Client: The target is a pyridoxamine 5'-phosphate oxidase putative domain-containing protein from Anaeromyxobacter.

Target sequence: MISHDLSAFLESGVSILLASRDARLVPDCVRAVGARVEAGGTELTVLVPEASAGRCPAALRESGRVAVMFSRPTDHHTIQVKGQVAALAPAAEAERPLVERYTCALARELALVGVPPRLTLRVDRWPCLAVRLRVDGLFVQTPGPGAGAPLGTAVPPERAP

Starting antibody Fv: VH: QVQLVQSGAEVKKPGSSVKVSCKASGYSFSKAPMHWVRQAPGQGLEWMGEIFPIYDYRDYNQRFKGRVTITADESTSTAYMELSSLRSEDTAVYYCARDKGRNSFYIAIWGQGTLVTVSS VL: DIVMTQTPLSLSVTPGQPASISCRSSQSLLLLDGKTGLHWYLQKPGQSPQLLIYEVSNRASGVPDRFSGSGSGTDFTLKISRVEAEDVGVYYCMQSIELPDTFGQGTKLEIK

Backbone model:
Amino acid sequence: MISHDLSAFLESGVSILLASRDARLVPDCVRAVGARVEAGGTELTVLVPEASAGRCPAALRESGRVAVMFSRPTDHHTIQVKGQVAALAPAAEAERPLVERYTCALARELALVGVPPRLTLRVDRWPCLAVRLRVDGLFVQTPGPGAGAPLGTAVPPERAP
Amino acid sequence: QVQLVQSGAEVKKPGSSVKVSCKASGYSFSKAPMHWVRQAPGQGLEWMGEIFPIYDYRDYNQRFKGRVTITADESTSTAYMELSSLRSEDTAVYYCARDKGRNSFYIAIWGQGTLVTVSS
Amino acid sequence: DIVMTQTPLSLSVTPGQPASISCRSSQSLLLLDGKTGLHWYLQKPGQSPQLLIYEVSNRASGVPDRFSGSGSGTDFTLKISRVEAEDVGVYYCMQSIELPDTFGQGTKLEIK
Repeated sequence: MISHDLSAFLESGVSILLASRDARLVPDCVRAVGARVEAGGTELTVLVPEASAGRCPAALRESGRVAVMFSRPTDHHTIQVKGQVAALAPAAEAERPLVERYTCALARELALVGVPPRLTLRVDRWPCLAVRLRVDGLFVQTPGPGAGAPLGTAVPPERAP
Repeated sequence: QVQLVQSGAEVKKPGSSVKVSCKASGYSFSKAPMHWVRQAPGQGLEWMGEIFPIYDYRDYNQRFKGRVTITADESTSTAYMELSSLRSEDTAVYYCARDKGRNSFYIAIWGQGTLVTVSS
Repeated sequence: DIVMTQTPLSLSVTPGQPASISCRSSQSLLLLDGKTGLHWYLQKPGQSPQLLIYEVSNRASGVPDRFSGSGSGTDFTLKISRVEAEDVGVYYCMQSIELPDTFGQGTKLEIK
């Protein structure tokens, strides 16, 4: 179960990469542009721009498995969420505000590393595919000694940097 | 069809403030930046600042340092520009102007302009 | 701030003749995505400015094909192949790559 603190991180202006979770190396990861932790904390919805989705939707349908990496640009704090594909569909118009909030949050984070917000805000990220996943693993991937450690299946432990 | 309608001309005394409104119609107000540009009599165009309403993002020309405030009311599709501590050299026509917004930045649509005269 | 320099500042043209207006920027206007943030506006007497050319060479909707834009990097040109009476006014170039957005000084076009 994803905690409230972890939800805040996953839903913030972090870099998001999504890939089909496969035993073989496959260079098919794509950037996502927003996430929402669903009620109950066991599912996650991730939004992927249609224009850049490439082969990722087909790979997700075939494998049924997905991995998502969330990385904060300022300090590289990184969480990996693994799970199974619960749904894959065009994002409804009601999801657009989530992408807009993410865009604003990303612009603020990138400004801290020297990217003027105007440049981030001008990129059009809609329309999107909505990837809903049933979470089956949470891992810390922050570079350093603890990289790859599981957070557990229900409630991630709190960690100091 | 996009239309920008500004408030009417104003005559102000030095040291006072002015607030010019700009009501947008015909397009989604919040999803493109609104610019403010002024033109003193017989002079060229001077960019004052912008607001991108959906992101609540504002930026200003440093030349005006703290004298200009740009705001927006999404419920009425109206942008505002307030210029404080007015001087005679602030006499100008003030324009609001709408940006294209997506994947390019250029001013596309201009309001009719609002003459602000600062005199004692 | 990026300085935009127009030449000439005033131009008097016989109807039917071509006109050319130059705009130079103090630094390159090329963006990382390959677009160039240089635009042209016309302000007719007593009117608000109107968009004429965007991103160097693209005519805005309703702009006659006698207007064309060209250039790259720091040097840009607006051309009118055959000037008409309705073309009188002040022409401005503008850069949009770095805040504050800045305009050239303007080029006043008059009919002889």

Consultant: The structures and binding outcomes here are all predictions, with no measurements behind them.

Client: Numbering each chain sequentially, take L to T at VL position 31. True or false: this candidate no longer binds as well as the start, our template.

Consultant: False; it is predicted to bind about as well, so the template stays. This CDR-L1 leucine only grazes target R122, and threonine makes no lasting contact, so there seems little to lose.

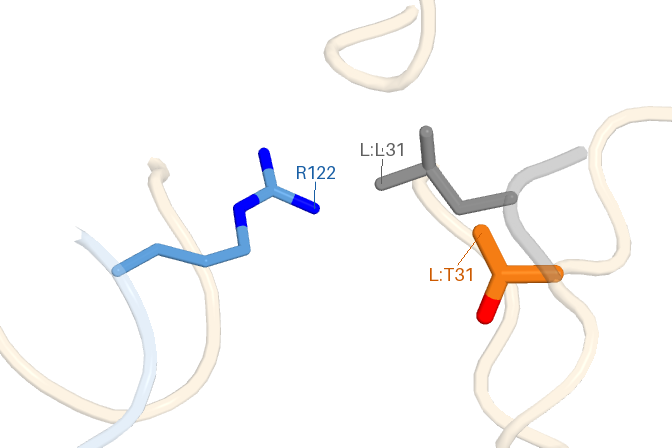
L to T at VL position 31 near target R122, with the old side chain gray, the new one orange and the target blue. In every panel, a dashed line is a polar contact in that particular model; the text counts only contacts that most of the models share.

Client: Gain, loss or no change from L to V at VL position 99?

Consultant: A predicted gain, and this becomes the template. In CDR-L3, leucine rests against target R118, while the shorter valine only brushes it. VH F105 also loses contact with R118, and VH R102 no longer sits near the like charge of target R96. Less repulsion might help, but the contacts don't clearly explain the gain.

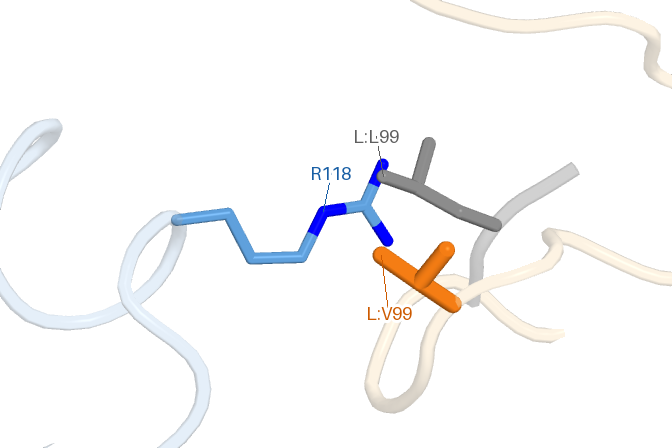
L to V at VL position 99, beside target R118.

Client: Would ordering S to Y at VH position 104 give me a better binder than I have now?

Consultant: No, an equivalent one by prediction, so serine stays. Both residues at this CDR-H3 position merely skim target R122, so the large ring apparently finds nothing extra to cover.

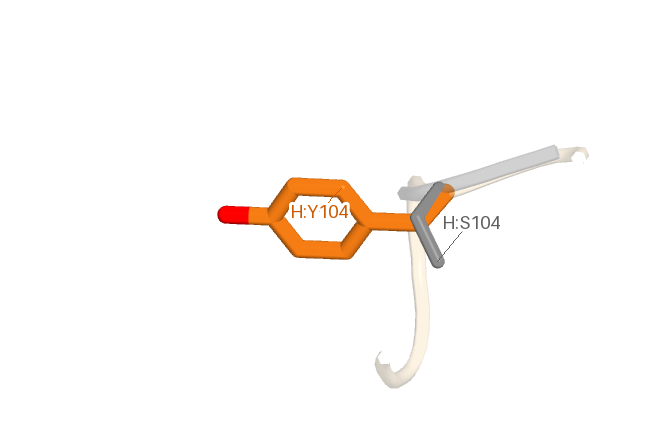
S to Y at VH position 104, with no target residue close enough to draw.

Client: Following F to S at VH position 52, how does the candidate compare with the template?

Consultant: It is predicted to bind worse, so phenylalanine stays. Its ring in CDR-H2 lies against target L121, while small, polar serine makes no stable contact. Losing that hydrophobic pairing is the likely cost, though VH R102 also stops packing against target D124.

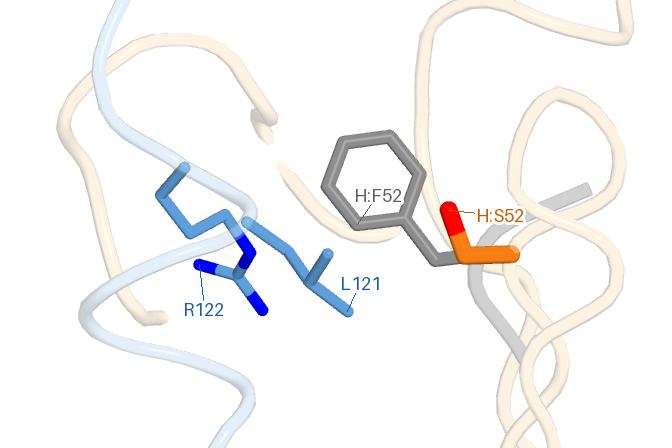
F to S at VH position 52, with target L121 and R122.

Client: Should I expect H to N at VH position 35 to leave binding intact, or change it?

Consultant: Expect it to stay intact, with no change of template. The CDR-H1 histidine lightly touches target R118 and R122. Asparagine gives up both contacts, which suggests they contribute little.

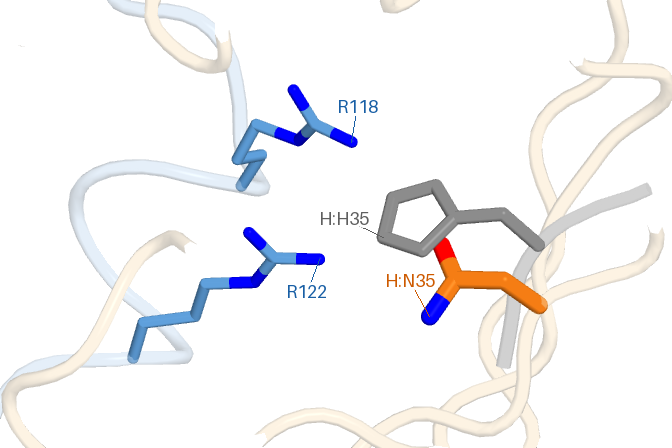
H to N at VH position 35, with target R118 and R122.

Client: Would F to W at VH position 105 make the binder better?

Consultant: Probably, yes; the predicted gain is large, and this becomes the template. In CDR-H3, phenylalanine sits against target L119 and R122, whereas tryptophan spans R118, L121 and R122. Its broader ring plausibly suits a surface of leucine and long arginine side chains. The salt bridges to target R122 also rearrange, with VL D33 replacing VH E50 and VH D99.

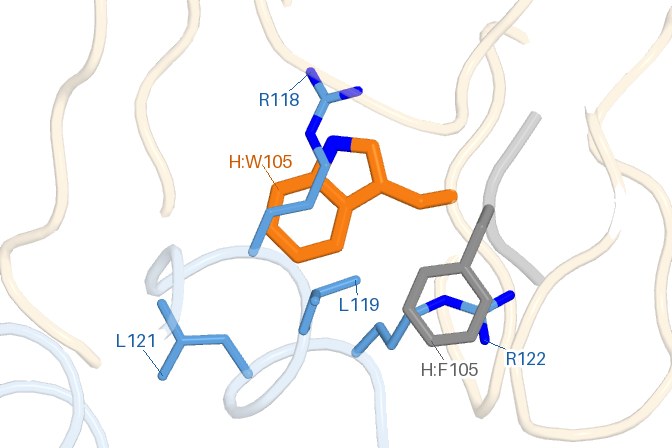
F to W at VH position 105, with target R118, L119, L121 and R122.

Client: Take Y to L at VH position 55, S to K at VH position 104 and K to M at VL position 35. True or false: this candidate no longer binds as well as the template.

Consultant: True, it is predicted to bind far less well, and none of these edits is kept. The CDR-H2 tyrosine covers target E100, T103, C104 and L121, while leucine reaches only C104 and P117. Its neighbours shift too: VH I54 leaves target E100, and VH Y57 trades target L121 for A111. VH K104 loses serine's faint contact with target R122, while VL M35 settles against that arginine. Disrupted CDR-H2 packing is a plausible cause, but no edit is isolated.

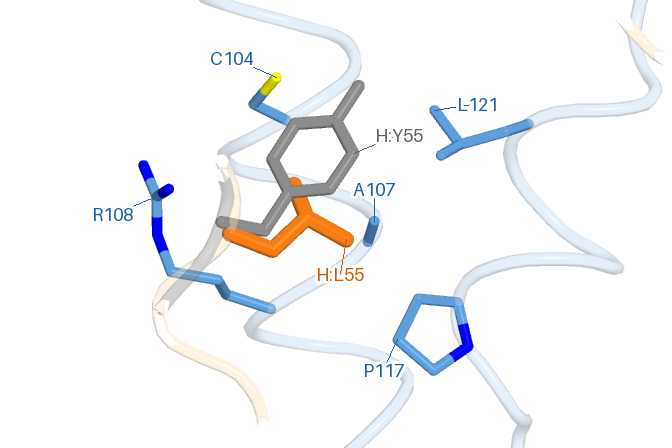
Y to L at VH position 55, with the old binder laid onto the new pose beside target C104, A107, R108, P117 and L121.

Client: Gain, loss or no change from K to R at VH position 31, Y to F at VH position 57 and S to W at VL position 96?

Consultant: A computed gain, and all three enter the template. VH R31 remains near the like charge of target R96, but now leans against it and forms a salt bridge with target E100. VH F57 covers target P117 and L121 as tyrosine does. VL W96 keeps the backbone hydrogen bond to target R118 and adds packing against R118 and R122. Elsewhere, VH E50 regains its bridge to target R122, VH R102 loses its bridge to target D124, and VH N103 rearranges its hydrogen bonds. This candidate alone can't apportion the credit.

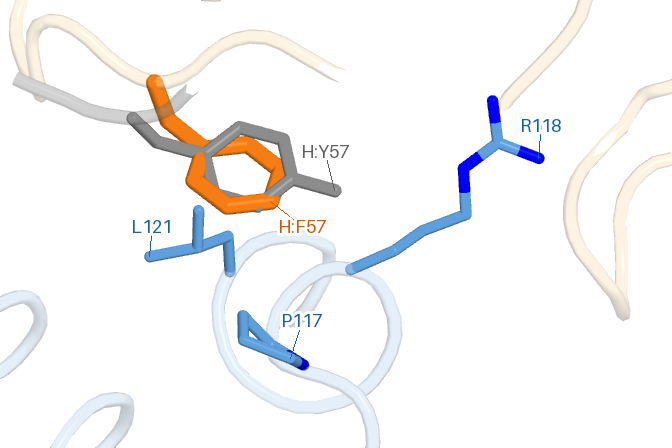
Y to F at VH position 57, with target P117, R118 and L121.

Client: Would ordering D to S at VL position 101 give me a better binder?

Consultant: No, a far worse one by prediction, so aspartate stays. It forms a salt bridge from CDR-L3 to target R118, whereas neutral serine has no lasting contact. The backbone hydrogen bond from VL W96 to R118 goes too. That arginine seems to need a negative partner here, and added packing by VH R31 and VH R102 doesn't compensate.

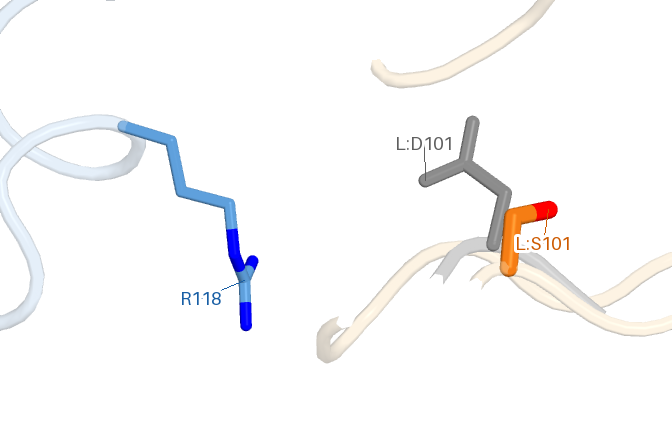
D to S at VL position 101, beside target R118.

Client: Following R to Q at VH position 31, I to L at VL position 97 and D to N at VL position 101, how does binding compare?

Consultant: It is modelled as worse than the template, which stays. VH Q31 only grazes target E100, losing the salt bridge there and the packing against target R96. VL L97 loses a marginal contact with target L119. VL N101 offers target R118 a hydrogen bond in place of a salt bridge, and VL W96 again loses its backbone bond. Lost charge pairing could explain the result, though the edits aren't separated.

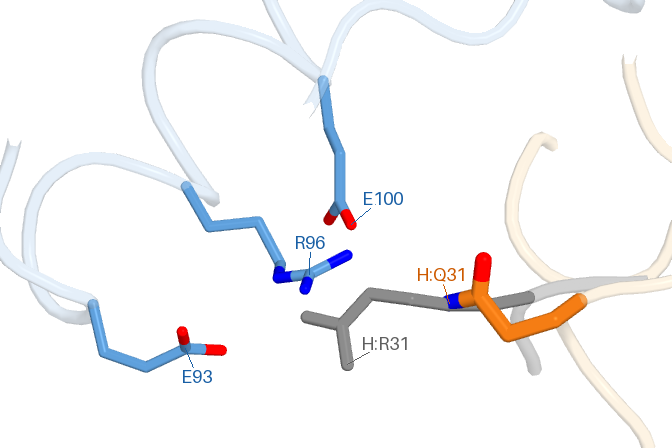
R to Q at VH position 31, with target E93, R96 and E100.

Client: Should I expect R to K at position 31, Y to F at position 55 and A to E at position 108, all in VH, to leave binding intact or change it?

Consultant: Expect a large change for the worse, so none is kept. VH K31 stays near positive target R96 but loses arginine's packing there and its bridge to target E100. VH F55 retains tyrosine's contacts and adds target C104. Neither residue at VH position 108, in CDR-H3, steadily touches the target. The contacts don't fully explain so large a drop; the new charge might disturb the loop, but that is conjecture.

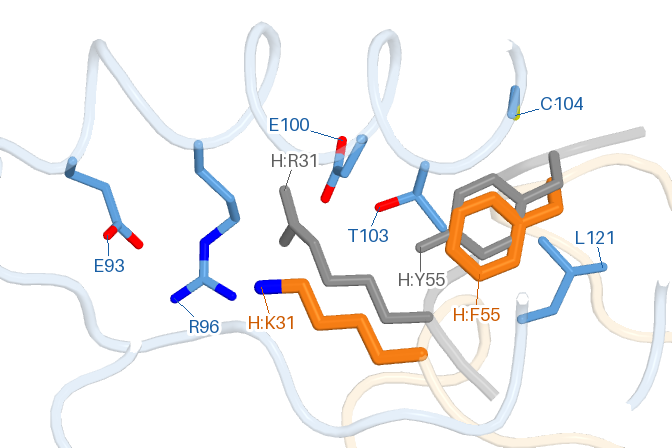
Y to F at VH position 55 and R to K at VH position 31, with target E93, R96, E100, T103, C104 and L121.

Client: Would P to L at VH position 33 make the binder better?

Consultant: Probably not; it is predicted to be worse, and proline stays. Both residues only brush target R122 from CDR-H1, so the contacts offer no explanation.

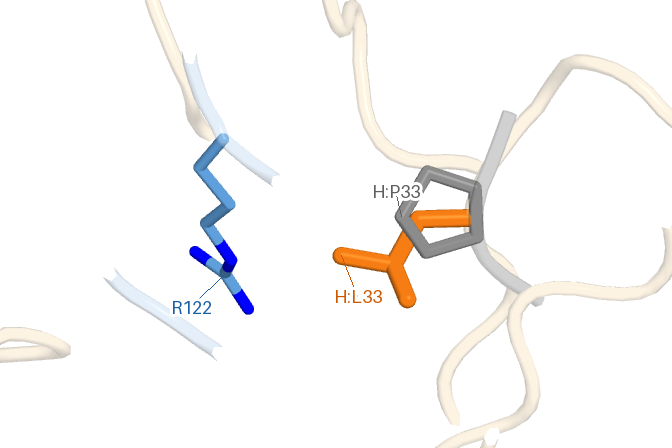
P to L at VH position 33, near target R122.

Client: True or false: with P to S at VH position 33, the candidate no longer binds as well as the template.

Consultant: True, its computed binding is weaker, and proline stays again. Serine loses the light touch on target R122, although VH R102 gains a salt bridge to target D124. Since both a larger hydrophobic residue and a small polar one fare worse, proline's rigid ring may be shaping the loop.

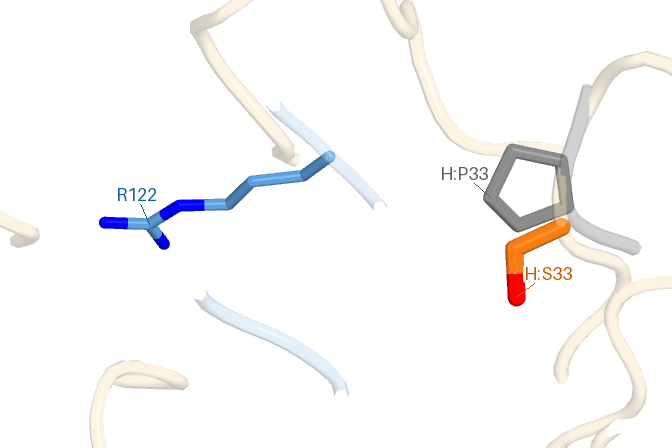
P to S at VH position 33, near target R122.

Client: Gain, loss or no change from W to S at VL position 96?

Consultant: A predicted loss, so tryptophan stays. Serine preserves the backbone hydrogen bond to target R118 but gives up the packing against R118 and R122. This isolates one of the three edits adopted together, and suggests the ring contributes in its own right.

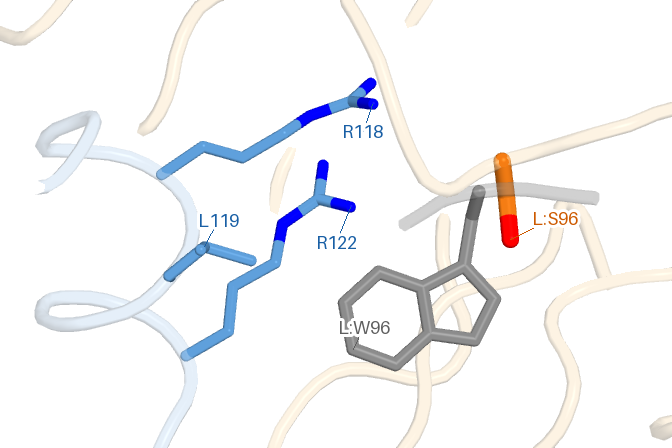
W to S at VL position 96, with target R118, L119 and R122.

Client: Would ordering I to R at VH position 54 give me a better binder?

Consultant: No, a worse one as modelled, so isoleucine stays. Arginine keeps the contact with target E100 and adds a salt bridge, while VL W96 stops packing against target R118. The new bridge may not repay the cost of immobilising a long, charged side chain, especially with VH R31 already pairing with E100 in the template.

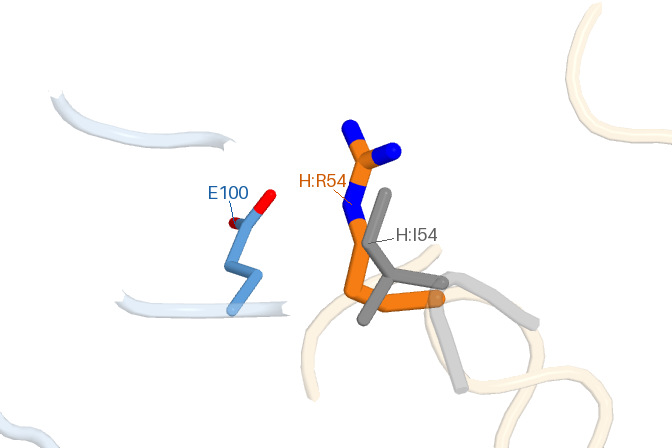
I to R at VH position 54, beside target E100.

Client: Following D to Y at VL position 101, how does the candidate compare with the template?

Consultant: It is predicted to bind far worse, so aspartate stays. Tyrosine replaces the salt bridge to target R118 with a hydrogen bond. R118 also loses its bridge to VH E50, and its backbone partner shifts from VL W96 to VL I97. As with serine and asparagine, the charge is gone, and a hydrogen bond seems a poor substitute.

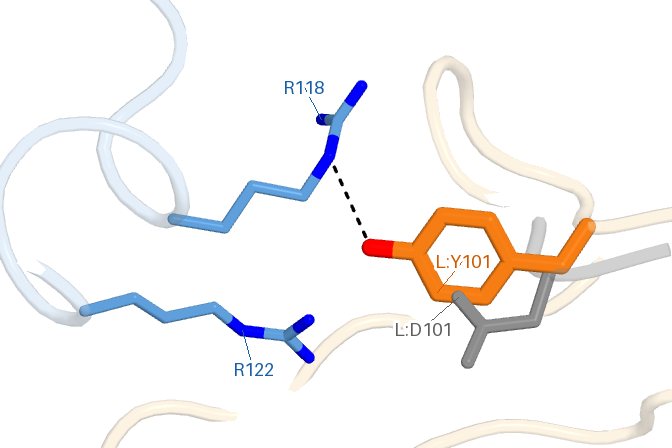
D to Y at VL position 101, with target R118 and R122.

Client: Which design comes out best overall?

Consultant: The current template, which is predicted to bind far better than the start, with a confidently modelled interface. In VH it carries K to R at position 31, Y to F at position 57 and F to W at position 105. In VL it carries S to W at position 96 and L to V at position 99.

Its sequence: VH: QVQLVQSGAEVKKPGSSVKVSCKASGYSFSRAPMHWVRQAPGQGLEWMGEIFPIYDFRDYNQRFKGRVTITADESTSTAYMELSSLRSEDTAVYYCARDKGRNSWYIAIWGQGTLVTVSS VL: DIVMTQTPLSLSVTPGQPASISCRSSQSLLLLDGKTGLHWYLQKPGQSPQLLIYEVSNRASGVPDRFSGSGSGTDFTLKISRVEAEDVGVYYCMQWIEVPDTFGQGTKLEIK

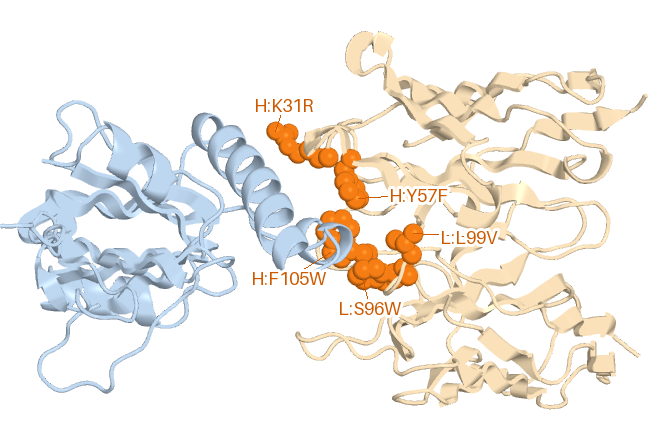
The whole final complex, with the target pale blue, the binder pale orange and side chains that differ from the start as orange spheres.

Client: What does this target want from a binder?

Consultant: The predictions favor surrounding target R118 and R122 with acids and broad aromatic rings. VL D101 pairs with R118, VH D99 with R122 and VH E50 with both, while tryptophans at VH position 105 and VL position 96 supply packing. Beside R118, valine is favored over leucine at VL position 99.

They also favor a largely hydrophobic CDR-H2, with VH F52, I54, Y55 and F57 covering target E100, T103, P117 and L121. VH P33 is worth keeping despite its slight contact. VH R31 looks well suited to target E100, though its contribution is never isolated.

They argue against removing the charge at VL position 101, shrinking the rings at VH position 52 or VL position 96 to serine, or placing arginine at VH position 54 just to add a salt bridge.